# Side-chain changes in a minibinder against an Rrf2 family regulator

The target was an Rrf2 family transcriptional regulator from Eubacteriales.

Target sequence: MRLRLETDYGIRCMLYLAQQTDYAQAGKIAAAMDVPENVIPRVLSRLKKAGLVQARSGVTGGHKLGRPASQITMLDIITCMEDHTMLGRCLDDTAKTPEQSGAIAGMQHYFLELQQVMENSMRSVTVQQLLAEQPA

Starting binder sequence: MLEKFLKANEDFDAQINHTAKTFASFLKKMEKEIEEAEEDEDDNEEEEKRLLKDLKDGIEFYAEEFKSIYLSYVESLKKIASEYFGGFGLFPNQ

The predicted pose of the binder on its target:
């Protein structure tokens, strides 16, 4: 729960910053997107470490997208805000014995295939696409 | 307004967790069936082939389910963003 909520906050921050033409201070981001002030520093720190946000100090500083919104994917945001991928959670229930039978040893290929499908889906959607103009 | 972002996230998380549990149950079932087929070494080549096909088909089914849940979440985010931003400059006027 707590980790999933921080991902939501991360997405909100990225959507807000993508709408800005200049640096935005953390307090303004938090107020605009209803992110708790005690949480916003940790969220922005994770986004900054991942290169999704850049920071500048001073009265005219704050936070800004680290690269164009068209180059920031949902995969980028989710992976920097989550400890595990969605597939990693699924596999925690299935990876039960260290010896794993010979039949089960072959299943790793299928897990990697599933992981690839999910990661590709997350990679296919950018922040720019989330904010794209209405189709008509 | 911002409750819509939270709601979308909660719905996504609930659907993913539910589907992950169902997928885990499917994998445990397949593991058991494959292990049982392995014990019958002589005539199990066709049965193992069928079970591997069922496993592949099931994984493809769950891959599509997870993708569908994710794309539904994306559509929710797009809708919320459209309602909230409506175009450029919405946040500078807060």
């Amino acid at each position: 729960m707590r980790l999933r909520l921080e991902t939501d906050y991360g997405i909100r921050c990225m959507l807000y910053l993508a709408q800005q033409t200049d640096y935005a201070q953390a307090g303004k981001i938090a107020a605009a997107m209803d992110v708790p002030e005690n949480v916003i520093p940790r969220v922005l720190s994770r986004l900054k470490k991942a290169g999704l946000v850049q920071a500048r100090s001073g009265v005219t500083g704050g936070h800004k997208l680290g690269r164009p919104a068209s180059q920031i994917t949902m995969l980028d945001i989710i992976t920097c805000m989550e400890d595990h991928t969605m597939l990693g959670r699924c596999l925690d229930d299935t990876a039960k014995t260290p010896e794993q039978s010979g039949a089960i040893a072959g299943m790793q290929h299928y897990f990697l295939e599933l992981q690839q499908v999910m990661e590709n889906s997350m990679r296919s959607v950018t922040v720019q696409q989330l904010l794209a103009e209405q189709p008509a | 307004m911002l409750e819509k972002f939270l709601k979308a996230n909660e719905d996504f998380d609930a659907q993913i967790n539910h589907t992950a549990k169902t997928f885990a149950s499917f994998l445990k079932k397949m593991e058991k069936e494959i292990e049982e087929a392995e014990e019958d070494e002589d005539d199990n080549e066709e049965e193992e082939k069928r079970l591997l096909k069922d496993l592949k088909d099931g994984i493809e089914f769950y891959a599509e389910e997870f993708k569908s849940i994710y794309l539904s979440y994306v559509e929710s985010l797009k809708k919320i963003a459209s309602e909230y931003f409506g175009g450029f400059g919405l946040f500078p006027n807060q």

All structures and binding effects described here were computed, not measured.

## The binder's loops and the later turns of helix 2

The first mutant changed binder Glu41 to Asp, at a loop position with no lasting target contact. Predicted binding held steady. Asp41 likewise found no partner, so shortening this acidic side chain probably left the interface alone, although binder Glu31 lost contact with target Ile104. The starting sequence remained the working design.

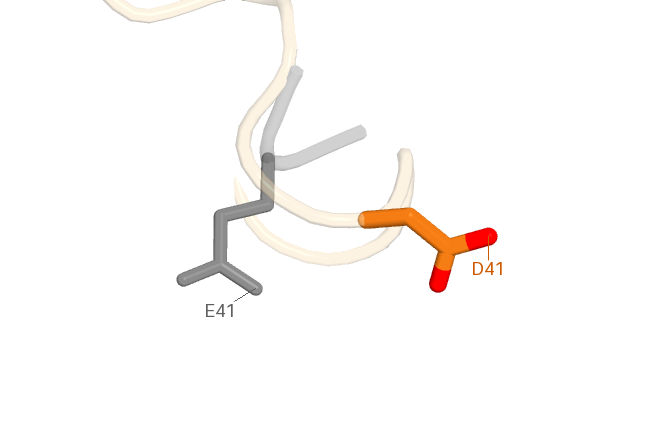
Binder Glu41 to Asp, with the old side chain gray and the new one orange; target residues, blue in close-ups, are too distant to appear here. Dashes in these pictures mark polar contacts in a single prediction; a bond that most other predictions lack is treated as absent in the text.

Binder Tyr70, which lay in helix 2 against target Ser121 and Met122, was changed to Phe. The modeled interaction gained strength, and this mutant became the working design. Phe70 kept both neighbors and added target Met74, while binder Leu2 lost contact with target Met33. Removing the hydroxyl probably suited the ring to these nonpolar methionines, since a polar group is costly to bury without a partner.

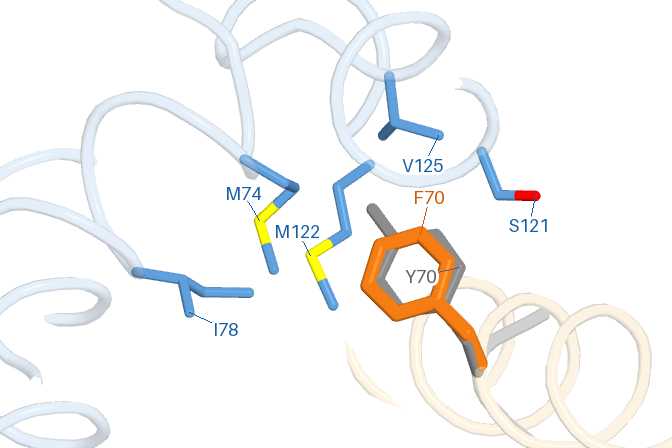
Binder Tyr70 to Phe, with target Met74, Ile78, Ser121, Met122 and Val125.

Farther along helix 2, binder Phe85 touched target Leu15, Gln19, Met33 and Leu131. When Phe85 to Trp was modeled, the stability of the complex was essentially unaffected, and Phe was retained. Trp85 met the same residues, while target Met33 gained a contact with binder Leu2 and lost one with binder Tyr84. The patch apparently had room for a larger ring but offered it nothing extra.

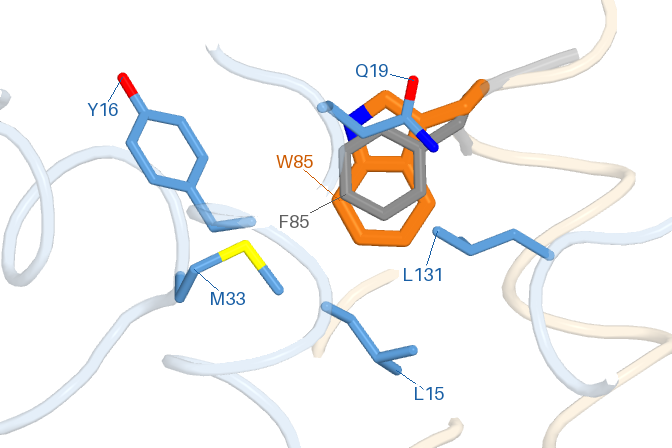
Binder Phe85 to Trp, with target Leu15, Tyr16, Gln19, Met33 and Leu131.

Binder Phe91 to Gln replaced a loop residue that rested on target Leu131. The change left the binder's predicted hold about as it was and was not kept. Gln91 made no persistent target contact, which suggests that the ring had contributed little.

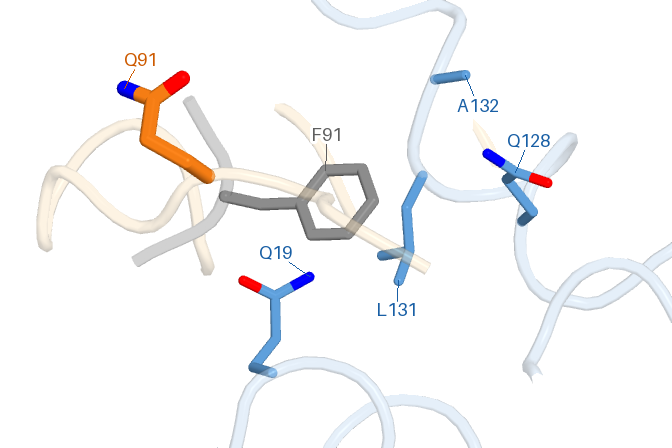
Binder Phe91 to Gln, with target Gln19, Gln128, Leu131 and Ala132.

Binder Phe85, seated among target Leu15, Gln19, Met33 and Leu131, was next changed to Gln. The computed interaction was severely undermined, and the change was discarded. Gln85 only grazed target Leu131. Binder Tyr84 also lost its hydrogen bond to the backbone of target Ala32 and its contact with target Met33, although binder Phe88 reached target Gln19. A polar amide probably could not cover this largely hydrophobic patch as a large nonpolar side chain could.

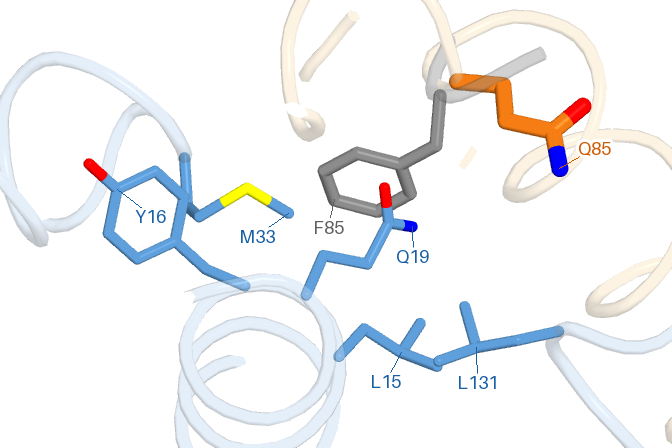
Binder Phe85 to Gln, with target Leu15, Tyr16, Gln19, Met33 and Leu131.

Binder Asn93, a loop residue without a regular partner on the target, was changed to Ser. Predicted binding was unaffected, and Asn stayed. Ser93 was equally unengaged, consistent with a position outside the interface, though binder Phe23 lost contact with target Leu91.

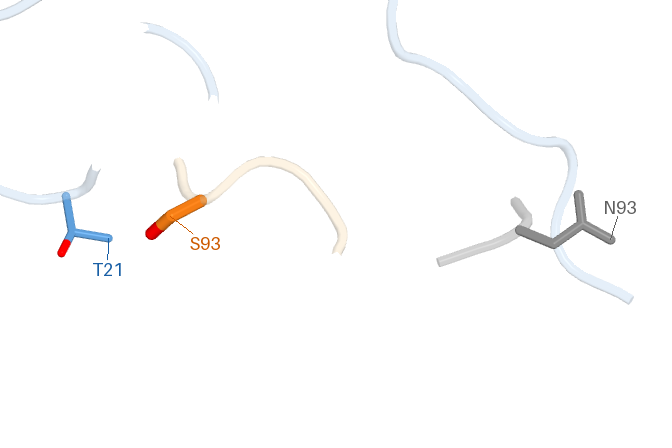
Binder Asn93 to Ser near target Thr21, with the old binder superimposed on the new pose.

## Helix 1 and the middle of helix 2

In helix 1, binder Asp13 lay against target Arg2 and Leu3 and formed a hydrogen bond with the Leu3 backbone. When Asp13 to Leu was tried, predicted binding dropped sharply, and the mutant was rejected. It could not be placed reliably on the target, so its contacts were unknown. One tentative reading is that this particular working design depended on the hydrogen bond, which a leucine side chain cannot make.

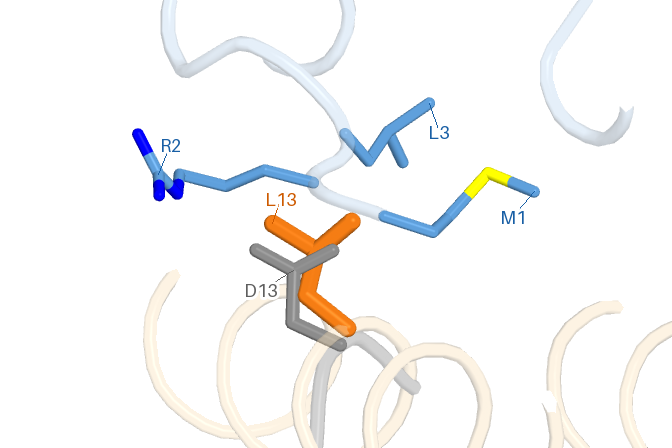
Binder Asp13 to Leu, with the mutant superimposed on the earlier design's pose beside target Met1, Arg2 and Leu3.

Binder Lys67 to Arg altered a helix 2 residue that touched target Val117. The modeled interaction kept the strength of the working design, and the change was set aside. Arg67 only brushed target Met118 and Ser121. Neither basic residue formed a salt bridge with the target, which may explain why they were interchangeable.

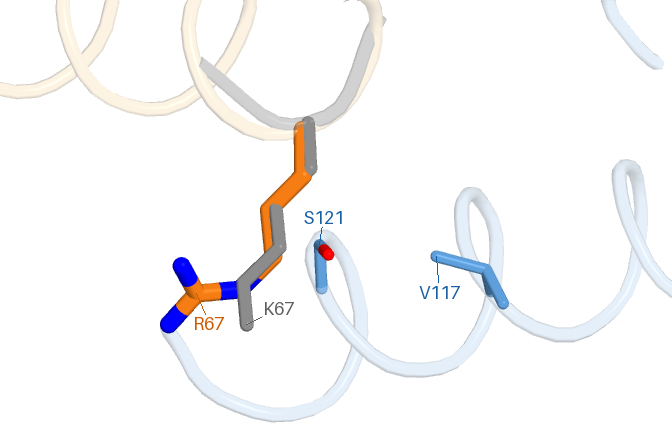
Binder Lys67 to Arg, with target Val117 and Ser121.

Binder Ile59 rested against target Tyr110. When Ile59 to Leu was modeled, the complex was about as stable as before, and Ile was retained. Leu59 met the same tyrosine, so the two isomers probably offered its ring a similar nonpolar surface.

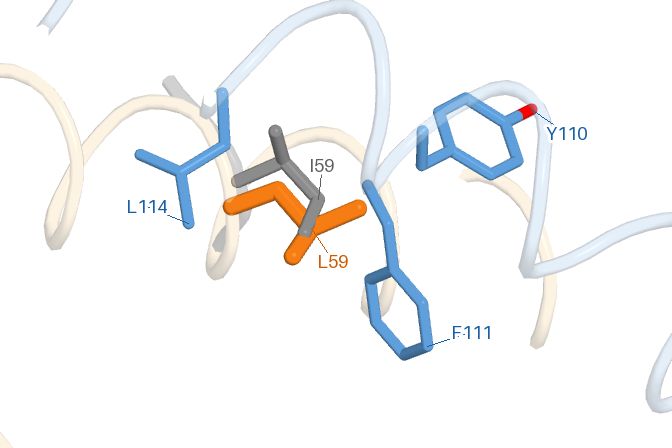
Binder Ile59 to Leu, with target Tyr110, Phe111 and Leu114.

One helical turn along, binder Ala63, which touched target Leu114 and Val117, was changed to Lys. This left the predicted hold tighter, and the change joined Phe70 in the working design. Lys63 kept both contacts and formed a salt bridge with target Glu113. Its hydrocarbon stem probably served the nonpolar neighbors while its amine reached the acid. This apparently outweighed the contacts lost between binder Phe23 and target Leu91 and between binder Lys56 and target Tyr110.

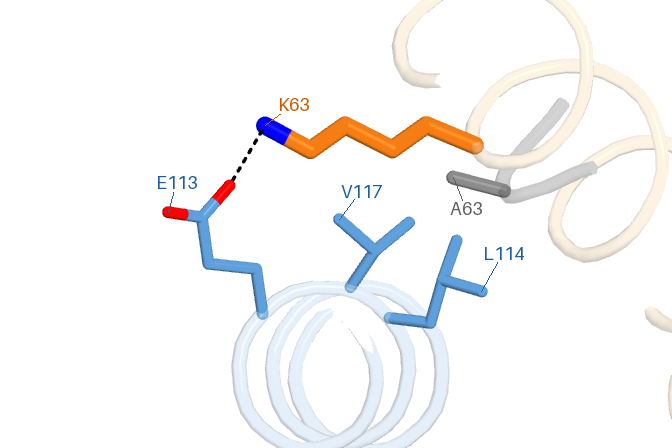
Binder Ala63 to Lys, with target Glu113, Leu114 and Val117.

Binder Asp13 to Leu was then repeated in the new working design, where Asp13 only skimmed target Met1. Once the change was made, the computed interaction was preserved, and Asp stayed. Leu13 lay against target Arg2, and binder Glu31 gained contact with target Met107. Asp13 no longer had a hydrogen bond to the target backbone to lose, which may explain why a previously damaging change was now tolerated.

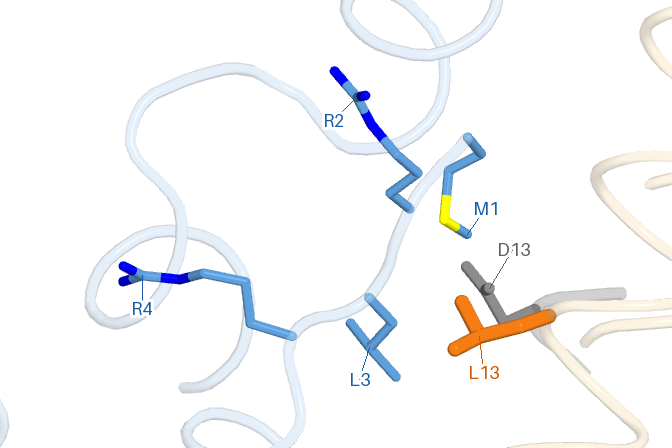
Binder Asp13 to Leu, with target Met1, Arg2, Leu3 and Arg4.

Binder Phe66, whose ring met target Leu87, Leu114 and Met118, was changed to Val. Predicted binding improved, and the change was carried forward. Val66 touched target Leu114 and Val117, giving up Leu87 and Met118, while binder Glu31 gained contact with target Met107. The smaller side chain may have let the helices settle better against the target, but the contacts alone did not explain the gain.

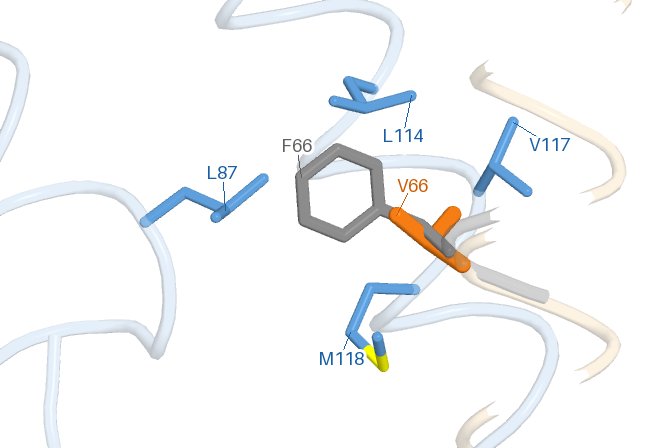
Binder Phe66 to Val, with target Leu87, Leu114, Val117 and Met118.

## The two ends of the helical interface

Binder Leu55 sat against target Met107 and Tyr110. With Leu55 to Phe, modeled binding held steady, and the change was not adopted. Phe55 touched only target Tyr110. Binder Lys28 picked up target Met107, and binder Glu31 lost a hydrogen bond to the backbone of target Ile104. The ring seemed to redistribute contacts without a net benefit.

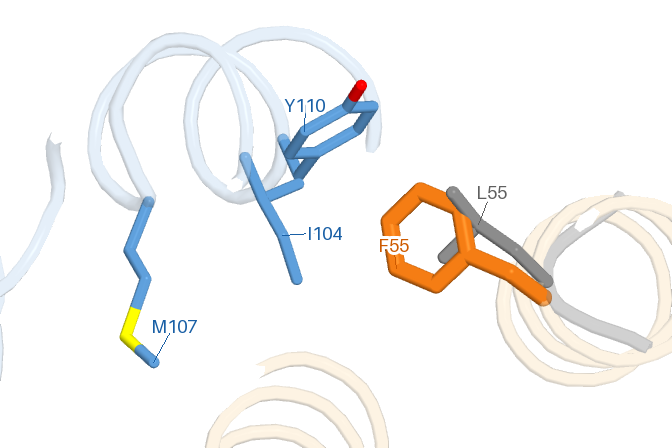
Binder Leu55 to Phe, with target Ile104, Met107 and Tyr110.

Binder Phe85 to Met returned to the position contacting target Leu15, Gln19, Met33 and Leu131. The predicted interaction matched that of the working design, which kept Phe. Met85 held all of those partners except Leu131. Together with the Trp and Gln mutants, this suggested that the site needed hydrophobic bulk but not necessarily an aromatic ring.

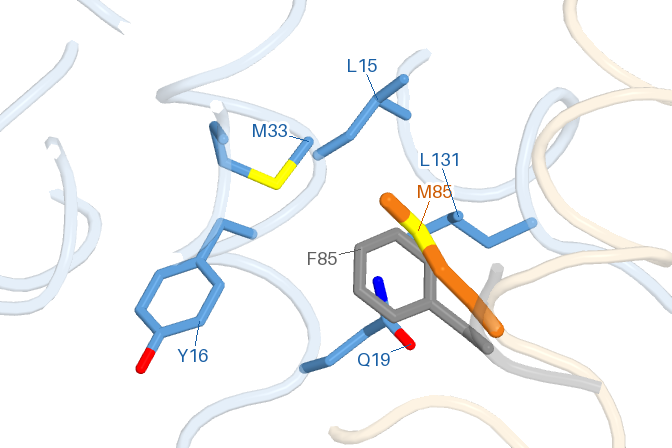
Binder Phe85 to Met, with target Leu15, Tyr16, Gln19, Met33 and Leu131.

In helix 1, binder Asn9 touched target Asp8. When Asn9 to Met was modeled, the stability of the complex was much the same, and Asn remained. Met9 reached target Thr7 as well as Asp8, and binder Lys67 gained contact with target Val117. The polar neighbors of position 9 probably offered little reward for added hydrophobic surface.

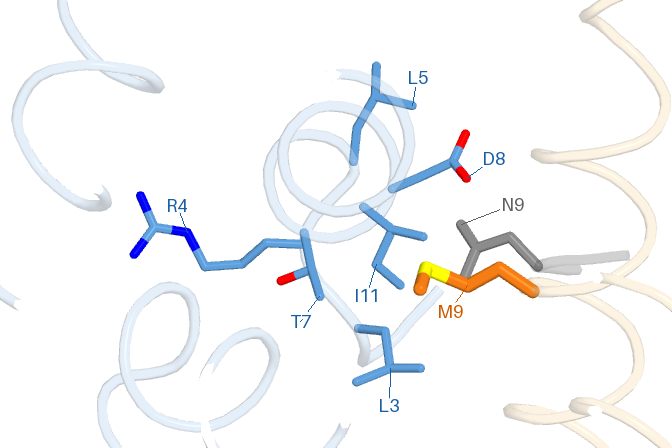
Binder Asn9 to Met, with target residues including Leu3, Thr7, Asp8 and Ile11.

Binder Glu31 contacted target Ala103, Ile104 and Met107 and was hydrogen bonded to the Ile104 backbone. Glu31 to Leu left the expected hold as it was and was not kept. Leu31 made only glancing contact with target Met107, which binder Leu55 no longer touched, while binder Met1 reached target Met33. The Glu31 contacts had come and gone in other mutants and probably contributed little.

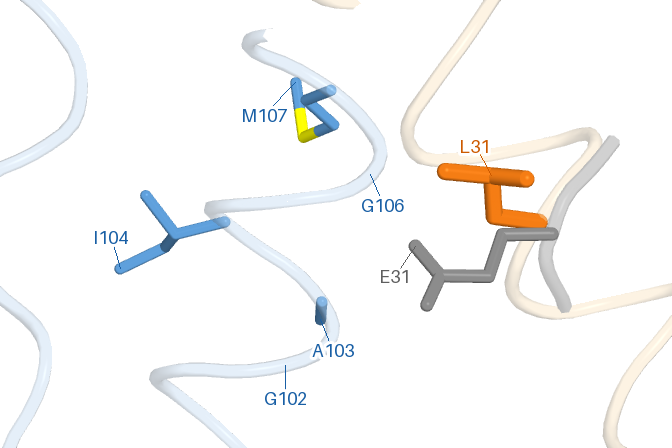
Binder Glu31 to Leu, with target residues including Ala103, Ile104 and Met107.

Binder Ile59, still against target Tyr110, was again changed to Leu, now alongside binder Lys63 and Val66. The computed interaction was preserved, and Ile stayed. Leu59 kept the tyrosine contact, although binder Glu31 lost its hydrogen bond to target Ile104 and its contact with target Met107. Side-chain branching at position 59 again appeared unimportant.

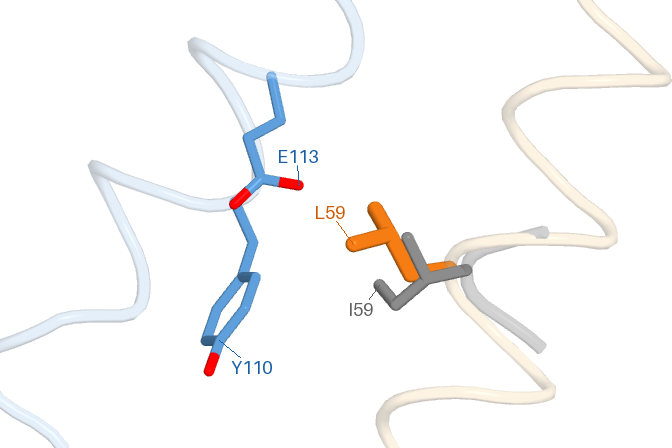
Binder Ile59 to Leu, with target Tyr110 and Glu113.

## The target's methionine cluster and N-terminus

Binder Phe70, lying among target Met74, Met118, Ser121 and Met122, was changed to Trp. Predicted binding was essentially unaffected, and Phe was retained. Trp70 kept those partners, added target Ile78 and Val125, and formed a hydrogen bond with the Ser121 backbone. Elsewhere, binder Asn9 gained a hydrogen bond to the backbone of target Leu3 and binder Lys67 met target Val117, but binder Leu77 lost target Met74. The indole's polar group thus found a partner, but its bulk may have displaced a neighbor and offset the gains.

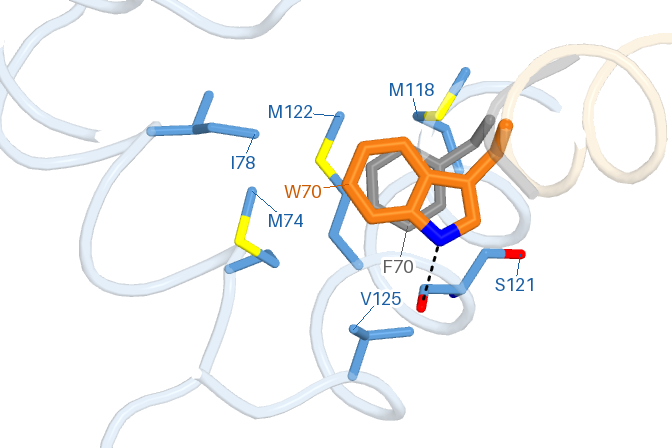
Binder Phe70 to Trp, with target Met74, Ile78, Met118, Ser121, Met122 and Val125.

Binder Asp13, which now rested on target Arg2, was changed to Glu. Modeled binding held steady, and the change was not adopted. Glu13 instead contacted target Arg4 and formed a salt bridge with it. Trading one arginine for another on a possibly flexible target loop may have brought no net advantage.

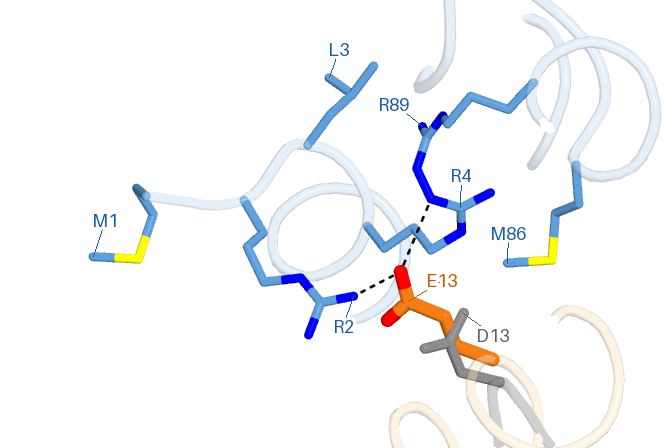
Binder Asp13 to Glu, with target residues including Arg2, Leu3, Arg4 and Arg89.

## The interface as a whole

The best design combined Tyr70 to Phe, Ala63 to Lys and Phe66 to Val, all in binder helix 2. It was predicted to bind far better than the starting design, and its interface was modeled with confidence.

Final binder sequence: MLEKFLKANEDFDAQINHTAKTFASFLKKMEKEIEEAEEDEDDNEEEEKRLLKDLKDGIEFYKEEVKSIFLSYVESLKKIASEYFGGFGLFPNQ

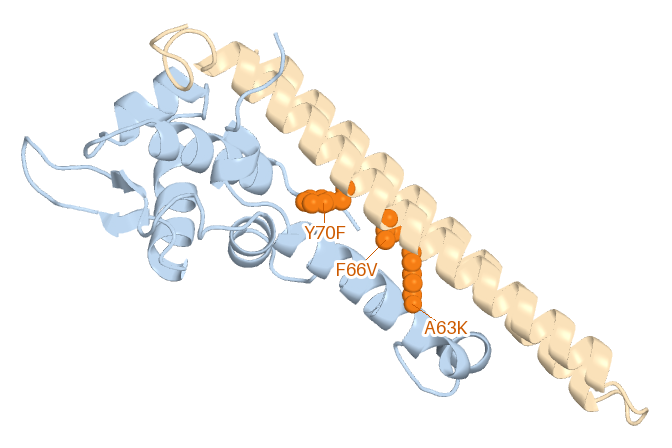
The final complex, with the target pale blue, the binder pale orange and the side chains that differ from the start shown as orange spheres.

The predictions favored a mostly hydrophobic face along binder helix 2. Position 70 suited Phe or Trp against the target's methionines, with Phe preferred to Tyr. Position 66 did better with compact Val than with Phe beside target Leu114 and Val117, and position 63 with a Lys able to reach target Glu113. Position 85 needed a large nonpolar residue (Phe, Trp or Met) against target Leu15 and Met33. Near target Tyr110, Leu or Phe served at binder position 55, and Ile or Leu at 59. In helix 1, binder Phe5, Phe12, Phe23 and Leu27 supplied further nonpolar contacts but were never varied.

The predictions argued against polar Gln at binder position 85, and against Leu at position 13 in poses where Asp13 bonded to the target backbone. Changes in the binder's loops brought no predicted gain, and neither did the extra contacts at positions 9 and 70 made by Met and Trp.